Q: The target is an Hpt domain-containing protein from Shimia, or possibly one domain of it, with this sequence: MFPDDHQDKFDRLRRHFMSGLPQREAEIEEHTATLLEHGADKSALDGLHLAAHKLAGICATYGLHRLGQLAEKAEALLERSQQQAPCDAEMESILVAADLLTEELGCVIETA

The starting binder is an antibody Fv: VH: QVQLQESGPGLVKPSQTLSLTCSFSGFSLRTSRQALGWIRQPSGKGLEWLAYINIDDDKNYNPSLKSRLTISKDTSKNQVSLKITSVTAADTAVYFCARIKGGTAQYWGQGTLVTVSS VL: DIQMTQSTSSLSASVGDRVTITCRASQRIYYRFAWYQQKPGKAVKLLIYYVSVLASGVPSRFSGSGSGTDYTLTISSLQQEDFATYFCQQFSSSVFTFGQGTKLEIK

Here is the predicted structure of the unmutated complex.
């Protein structure tokens, strides 16, 4: 690669972020699997919240607006579960939001 | 584009082994919730799950057929294969390959007809 | 295994009709439930998953609902291209099962 400019540096940072998306996808799916197998497990709910929070904070910077929107929705649902265990309806909403998020992650990974 | 294409023998004699191959492109298996699988449909009848296999080689078989089924994959060739031993006329069907996420078949091949006839 | 029953094997309707197709599970399933559309000579298409979430490219006239053991697919205003066979599926267990199918025919 030739001398630094703002576009080249931005492109390198974006490629680095994109290369980490498969690990984020796997982390979210593992937490989802724990919730499906063990119910409202606090560790898995906290892990999903953190994963959604990290994506919500970054995606707009790299033009991944749909991924960011899905991450924000998942984060909002999971914030309510930090204080008390979700009821059945809230758990269903959380699981749907997590799977929509991993569906979009998969699309982004496969089109990169 | 996601693509799946089944390949099979067309005609198989009773008691033989039916071998099917699915070639796929436009995706990879990355997590344990991502799998490739086989579904069949006898003429004029419903759909029946046969088997699926994920990235970790975790395999799931239809219990009523398990003793006759073997699923395998070769990720270097982007292929998944199914064998059915000791076939009978009841195994005559269209066989579909599918990409599975979270238990749903998101993408299906067009299917390949296999007829078991003497 | 969880058995999925579509009690109606065939249904006749006209373009513009509201159509409802039902599916019953032999035991309670959670939101891990899907609907598929099959037309002769075409690849099978996922319509709805998680009971009510439309798959990409599926028109908004399709909707899904249900809970526990009873699930429905609704087409609010039937179009010519909607004449097909519809299958329900559960994926609540590792052994996936389909309903027997409901063929939607032109009246």
């Amino acid at each position: 690669m030739f001398p630094d400019d703002h576009q080249d540096k931005f492109d390198r940072l974006r490629r680095h972020f994109m290369s980490g998306l498969p690990q984020r996808e796997a982390e979210i799916e593992e937490h989802t699997a724990t919730l499906l197998e063990h119910g409202a497990d606090k560790s898995a709910l906290d892990g999903l919240h953190l994963a959604a929070h990290k994506l919500a904070g970054i995606c707009a910077t790299y033009g991944l607006h749909r991924l960011g929107q899905l991450a924000e929705k998942a984060e909002a649902l999971l914030e309510r579960s930090q204080q008390q265990a979700p009821c059945d309806a809230e758990m269903e909403s959380i699981l749907v939001a997590a799977d929509l998020l991993t569906e979009e992650l998969g699309c982004v990974i496969e089109t990169a | 584009q996601v693509q799946l294409q089944e390949s099979g023998p067309g005609l198989v004699k009773p008691s033989q082994t039916l071998s099917l191959t699915c070639s796929f492109s436009g995706f990879s298996l990355r997590t344990s919730r991502q799998a490739l699988g086989w579904i069949r449909q006898p003429s004029g009848k419903g759909l029946e799950w046969l088997a699926y296999i994920n990235i970790d080689d975790d395999k799931n078989y239809n219990p009523s057929l398990k003793s006759r089924l073997t699923i395998s994959k070769d990720t270097s060739k982007n292929q998944v294969s199914l064998k059915i031993t000791s076939v009978t006329a009841a195994d005559t069907a269209v066989y579909f390959c599918a990409r599975i996420k979270g238990g749903t078949a998101q993408y299906w091949g067009q299917g390949t007809l296999v007829t078991v006839s003497s | 295994d969880i058995q999925m029953t579509q009690s109606t094997s065939s249904l006749s309707a006209s373009v513009g009709d509201r159509v409802t197709i039902t599916c019953r599970a032999s035991q309670r399933i959670y939101y891990r439930f899907a609907w598929y559309q099959q037309k002769p000579g075409k690849a099978v298409k996922l319509l709805i998953y998680y009971v009510s979430v439309l798959a990409s490219g599926v028109p908004s006239r399709f909707s899904g609902s249900g809970s526990g053991t009873d699930y429905t697919l609704t087409i609010s205003s039937l179009q010519q291209e909607d004449f097909a066979t519809y299958f329900c599926q559960q994926f609540s267990s590792s052994v996936f099962t389909f309903g027997q199918g409901t063929k939607l025919e032109i009246k």

What is the site like?

A: It is mostly helical and strongly acidic. Target residues E25, E29, D99, E103 and E110 share the surface with hydrophobic L36, L95 and I109. Binder residues are marked VH or VL, with numbering sequential along each chain, and unmarked residues belong to the target. Every structure here comes from a model, and every effect on binding is predicted from those structures, not measured.

Q: The first round pairs VH R33Y with VH Q34K, both in CDR-H1. What happens?

A: The variant ranks about level with the start, which remains the running best. VH R33 forms salt bridges with E29 and D99, whereas tyrosine lies against E29, T32, A33 and L36. Next door, lysine replaces the hydrogen bond from VH Q34 to E25 with salt bridges to E25 and E29. The positive charge moves along by one residue, so gains and losses may cancel.

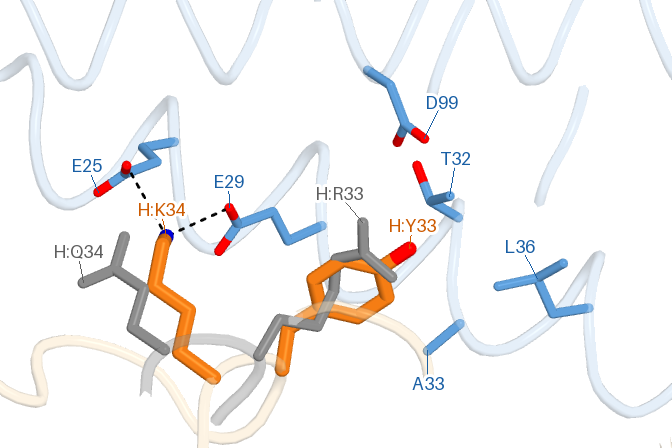
VH R33Y and VH Q34K, with old side chains in gray, new ones in orange and target residues E25, E29, T32, A33, L36 and D99 in blue. These views use one predicted model apiece and draw its polar contacts as dashes; the text counts only contacts that most of the models share.

Q: What about VL Y30D with VL R32A, in CDR-L1?

A: Computed binding is essentially unchanged, and neither mutation is kept. VL Y30 only grazes E92 and VL R32 rests on L36, while neither replacement holds a steady contact. The pose shifts and VH R33 loses its salt bridge to E29. The contacts do not explain why these losses cost so little.

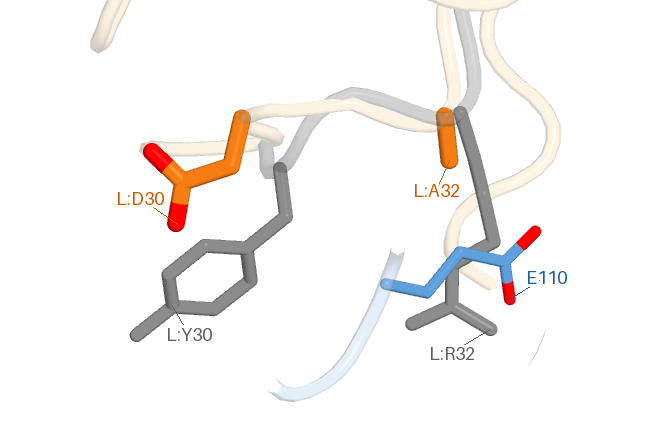
VL Y30D and VL R32A with target E110, the old binder overlaid on the new pose.

Q: And VH Q34H together with VH K101N, in CDR-H3?

A: The pair ties with the start in silico, so the start stays. Histidine gives up the hydrogen bond from VH Q34 to E25. VH K101 merely brushes E29, D99, T102 and E103, and asparagine brushes only E103, so in this pose the lysine probably has little to lose.

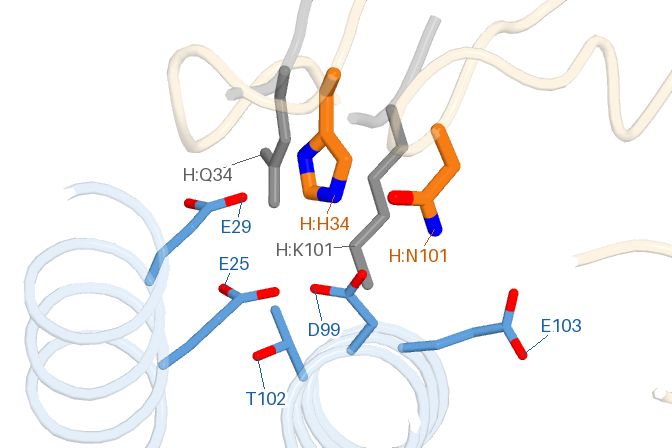
VH K101N and VH Q34H with target E25, E29, D99, T102 and E103.

Q: How does VL Y50K, in CDR-L2, fare alone?

A: It ranks lower and is dropped. VL Y50 lies against D99, and a lysine might seem a natural partner for that acid. However, the variant has no reliably modelled pose, so its contacts are unknown. Loss of the ring's broad packing surface is only a possible cause.

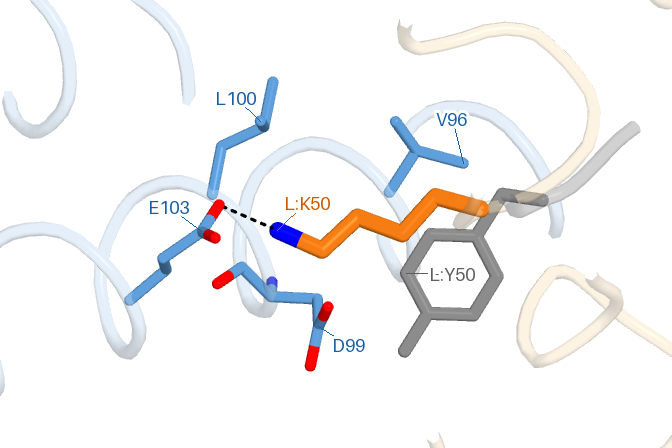
VL Y50K with target V96, D99, L100 and E103.

Q: Next come VH R33F and, in CDR-H3, VH A105L. What is the result?

A: This variant scores far above the start and becomes the running best. Phenylalanine trades the arginine's salt bridges to E29 and D99 for packing against E29 and E30, whose side chains have nonpolar stems. The pose shifts: VH S28 gains a hydrogen bond to E110, VH Q34 gains one to E29, and VH R30 reaches G106. Neither alanine nor leucine at VH 105 contacts the target steadily, but an indirect effect is possible, so the credit belongs to the pair.

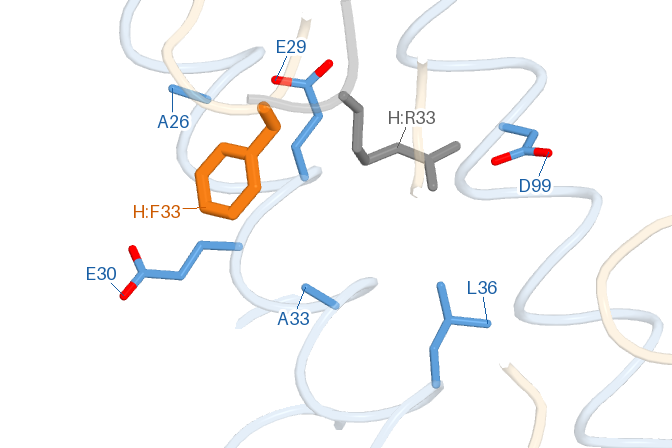
VH R33F with target A26, E29, E30, A33, L36 and D99.

Q: On that background, what does VH R30I do in CDR-H1?

A: Computed binding goes down sharply, and the arginine stays. VH R30 forms salt bridges with E25 and E110 while lying along G106 and I109. Isoleucine keeps only I109, the pose moves, and VH S28 loses its hydrogen bond to E110. The position seems to need reach and positive charge as well as packing.

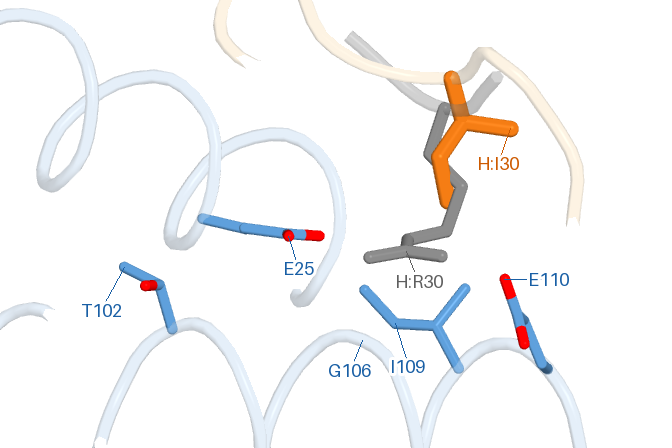
VH R30I with target E25, T102, G106, I109 and E110.

Q: What comes of VL Y30L plus VL S52G, in CDR-L2?

A: The ranking hardly moves, and the running best stands. In the current pose VL Y30 covers E37, H38 and G39, whereas leucine meets only H38. Its neighbor VL Y31 loses a backbone hydrogen bond with L36, and glycine gives up the bond from VL S52 to E92. These contacts appear dispensable.

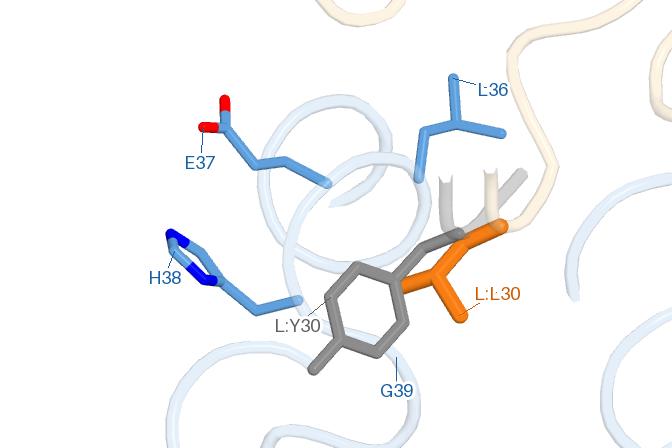
VL Y30L with target L36, E37, H38 and G39.

Q: And VL S52R by itself?

A: It scores on a par with the running best and is not adopted. The serine's hydrogen bond to E92 gives way to arginine packing on the same residue. No salt bridge appears in the model, so placing opposite charges close together does not guarantee a gain.

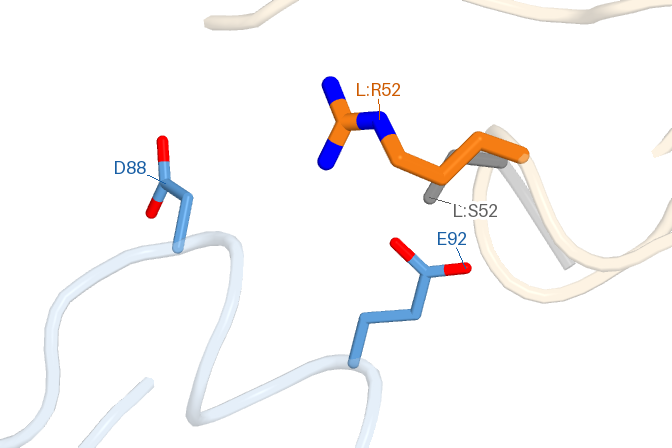
VL S52R with target D88 and E92.

Q: Back in CDR-H1, what is the effect of VH S28D?

A: The mutation underperforms in silico, so serine remains. VH S28 hydrogen-bonds to E110 through backbone and side chain, while aspartate scarcely reaches it. Replacing a hydroxyl donor with a negative charge probably puts this position at odds with the glutamate.

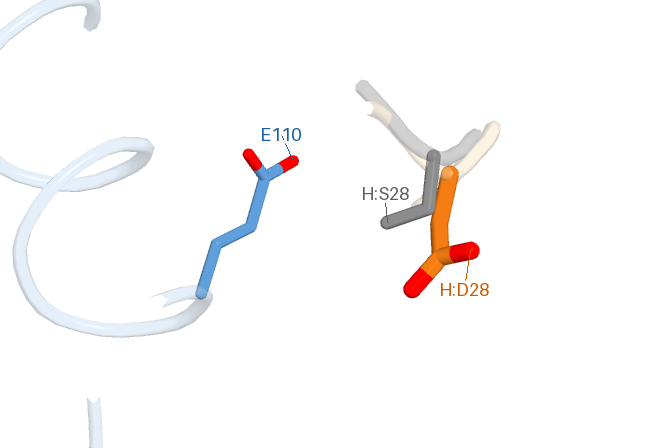
VH S28D with target E110.

Q: How about VH K101Y combined with VL S52N?

A: The modelled interface deteriorates badly, and the pair is discarded. In the running best, VH K101 has a salt bridge to E103 and a hydrogen bond to T102. Tyrosine bonds to E29 and T102 but cannot supply the charge, and asparagine at VL 52 lets go of E92. The pose shifts, costing VH S28 its bond to E110. Since VL 52 tolerates glycine and arginine, losing the lysine is the likelier cause, though it is not isolated.

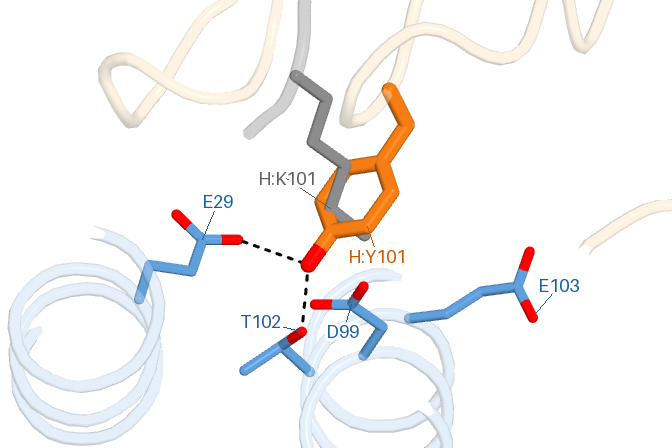
VH K101Y with target E29, D99, T102 and E103.

Q: What do VL Y30E and VL Y50H do together?

A: They rank far lower, and both tyrosines stay. Glutamate at VL 30 loses the packing on E37, H38 and G39. VL Y50 now sits on L36 and L95, whereas histidine leaves them to hydrogen-bond with D99. Uncovering those leucines could hurt, as could adding negative charge near an acidic surface, and this round cannot separate the effects.

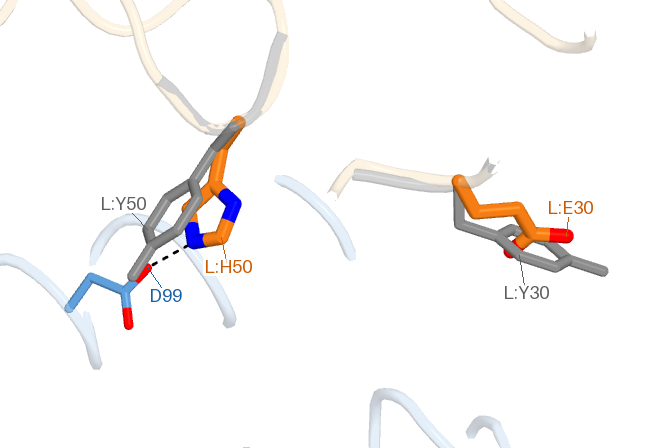
VL Y50H and VL Y30E with target D99, the old binder superimposed on the new pose.

Q: What about VH T31Y, in CDR-H1, with VH K101H?

A: The variant scores far below the running best and is set aside. VH T31 fits against E25, A26 and E29, hydrogen-bonding to E29, while tyrosine bonds to E25 and the T102 backbone. Histidine at VH 101 exchanges the lysine's links to T102 and E103 for a hydrogen bond to D99. The pose shifts and VH Q34 loses its bonds to E25 and E29. The new contacts apparently fail to repay that disruption, and either mutation could be responsible.

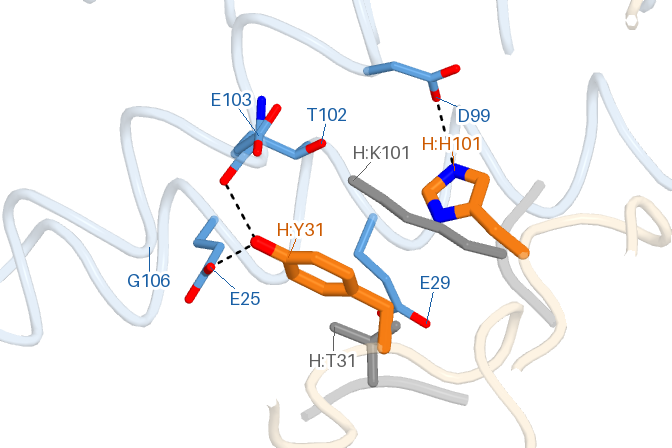
VH T31Y and VH K101H with target E25, E29, D99, T102, E103 and G106, the old binder overlaid on the new pose.

Q: How does VL Y30L behave without a partner mutation?

A: Computed binding holds about steady, leaving the running best as it is. Leucine again keeps H38 but not E37 or G39, and VL Y31 again loses its backbone bond with L36 and its contact with G39. Those changes therefore trace to the leucine, and they seem to cost little.

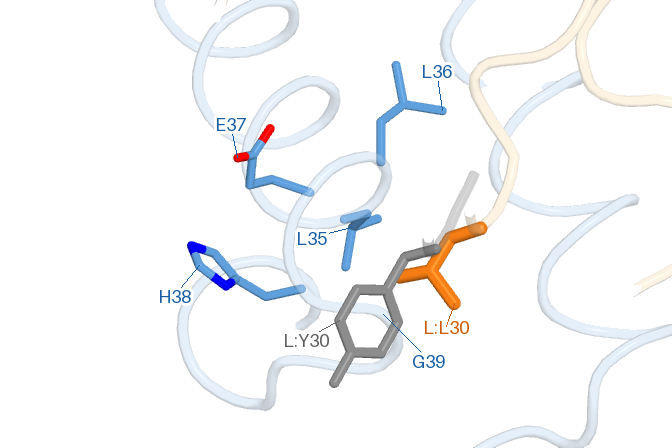
VL Y30L with target L35, L36, E37, H38 and G39.

Q: And VH R30N with VH T31Y?

A: This pair underperforms by a wide margin in silico and is not carried forward. Asparagine holds none of the arginine's contacts with E25, G106, I109 and E110. Tyrosine leaves the threonine's place at E25, A26 and E29 for P22 and I109, and the binder takes a different pose. This fits the earlier setbacks involving these positions, without showing which matters more.

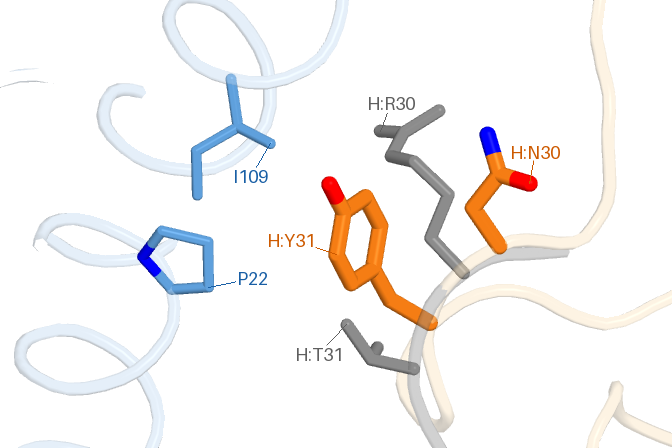
VH T31Y and VH R30N with target P22 and I109, the old binder superimposed on the new pose.

Q: What does VH G102L do in CDR-H3?

A: The modelled interface improves, making this the running best. Glycine has no side chain and only skims L36, whereas leucine settles against E29, T32 and A33. Neighboring VH K101 also gains a salt bridge to D99. The gain belongs to this single mutation, plausibly because it covers helix surface that glycine cannot reach.

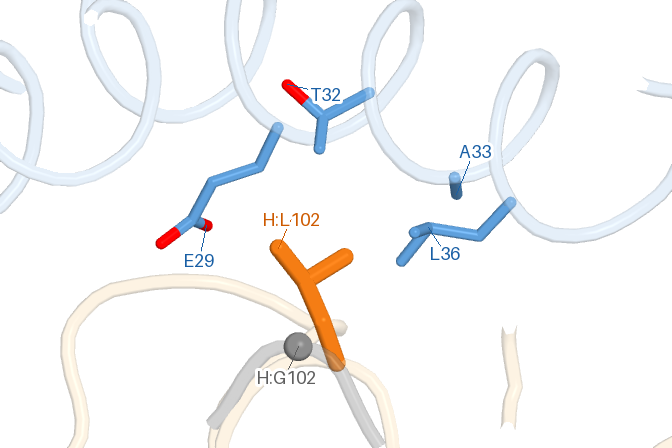
VH G102L with target E29, T32, A33 and L36.

Q: How does VL R32A fare when paired with VL V53A, in CDR-L2?

A: Computed binding goes up, and both mutations join the running best. VL R32 packs against L36 and E37, with a salt bridge to E37. Alanine gives up E37 but stays on L36 and forms a backbone-to-backbone hydrogen bond with it. VL Y31 gains a hydrogen bond to D88 and packing on D88 and E92, while VL A53 retains little of the valine's contact with V96. Smaller side chains may let CDR-L1 seat more closely. Neither mutation is isolated, and VL R32A brings no gain alongside VL Y30D on the start, so context seems to matter.

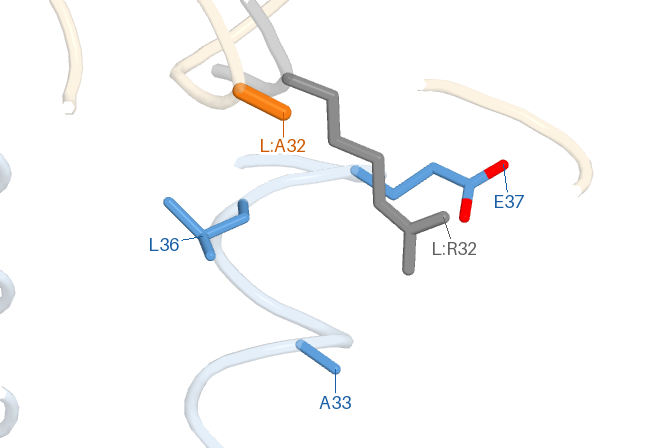
VL R32A with target A33, L36 and E37.

Q: What happens with VH F33Y?

A: It ranks about the same, and phenylalanine is retained. Either ring lies against E29, E30 and A33, which suggests that the aromatic surface does the work and the hydroxyl adds little.

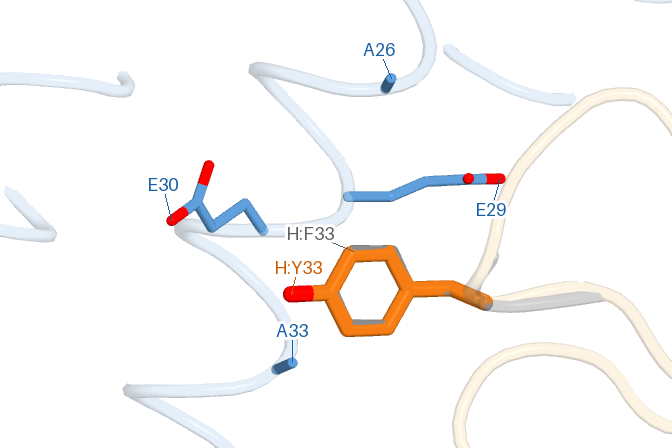
VH F33Y with target A26, E29, E30 and A33.

Q: Which design is best overall?

A: It is the one carrying VH R33F, VH G102L, VH A105L, VL R32A and VL V53A. It ranks far higher than the start, and its interface is predicted with confidence. Its sequence is: VH: QVQLQESGPGLVKPSQTLSLTCSFSGFSLRTSFQALGWIRQPSGKGLEWLAYINIDDDKNYNPSLKSRLTISKDTSKNQVSLKITSVTAADTAVYFCARIKLGTLQYWGQGTLVTVSS VL: DIQMTQSTSSLSASVGDRVTITCRASQRIYYAFAWYQQKPGKAVKLLIYYVSALASGVPSRFSGSGSGTDYTLTISSLQQEDFATYFCQQFSSSVFTFGQGTKLEIK

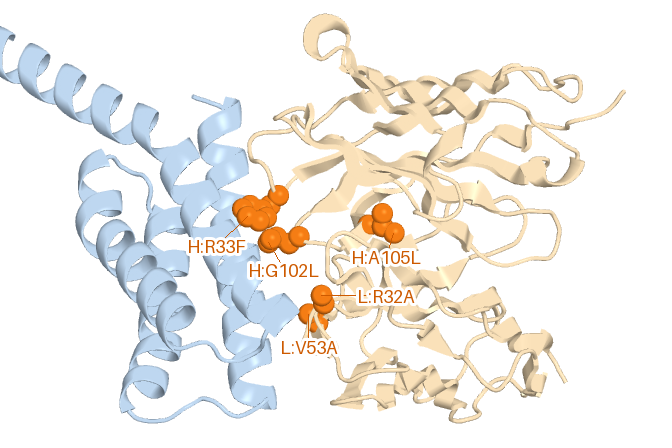
The whole final complex, with the target in pale blue, the binder in pale orange and side chains that differ from the start as orange spheres.

Q: So what does this target want from a binder?

A: The predictions favor positive charge at particular places: VH R30 between E25 and E110, and VH K101 between D99 and E103. Around those, they favor neutral hydrogen-bonding side chains, with VH S28 at E110, VH T31 at E29 and VH Q34 at E25 and E29.

Despite its acidity, the helix from E29 to A33 suits nonpolar packing in the models, from an aromatic ring at VH 33 and leucine at VH 102. VL Y31 and VL Y50 cover L36 and L95, and alanines at VL 32 and VL 53 are favored as a pair. VL 30 tolerates leucine, and VL 52 tolerates glycine or arginine.

The predictions argue against a short, uncharged residue at VH 30, an acid at VH 28 and lysine at VL 50. With less certainty, because those mutations come in pairs, they also disfavor tyrosine at VH 31, rings at VH 101, and histidine at VL 50 alongside glutamate at VL 30.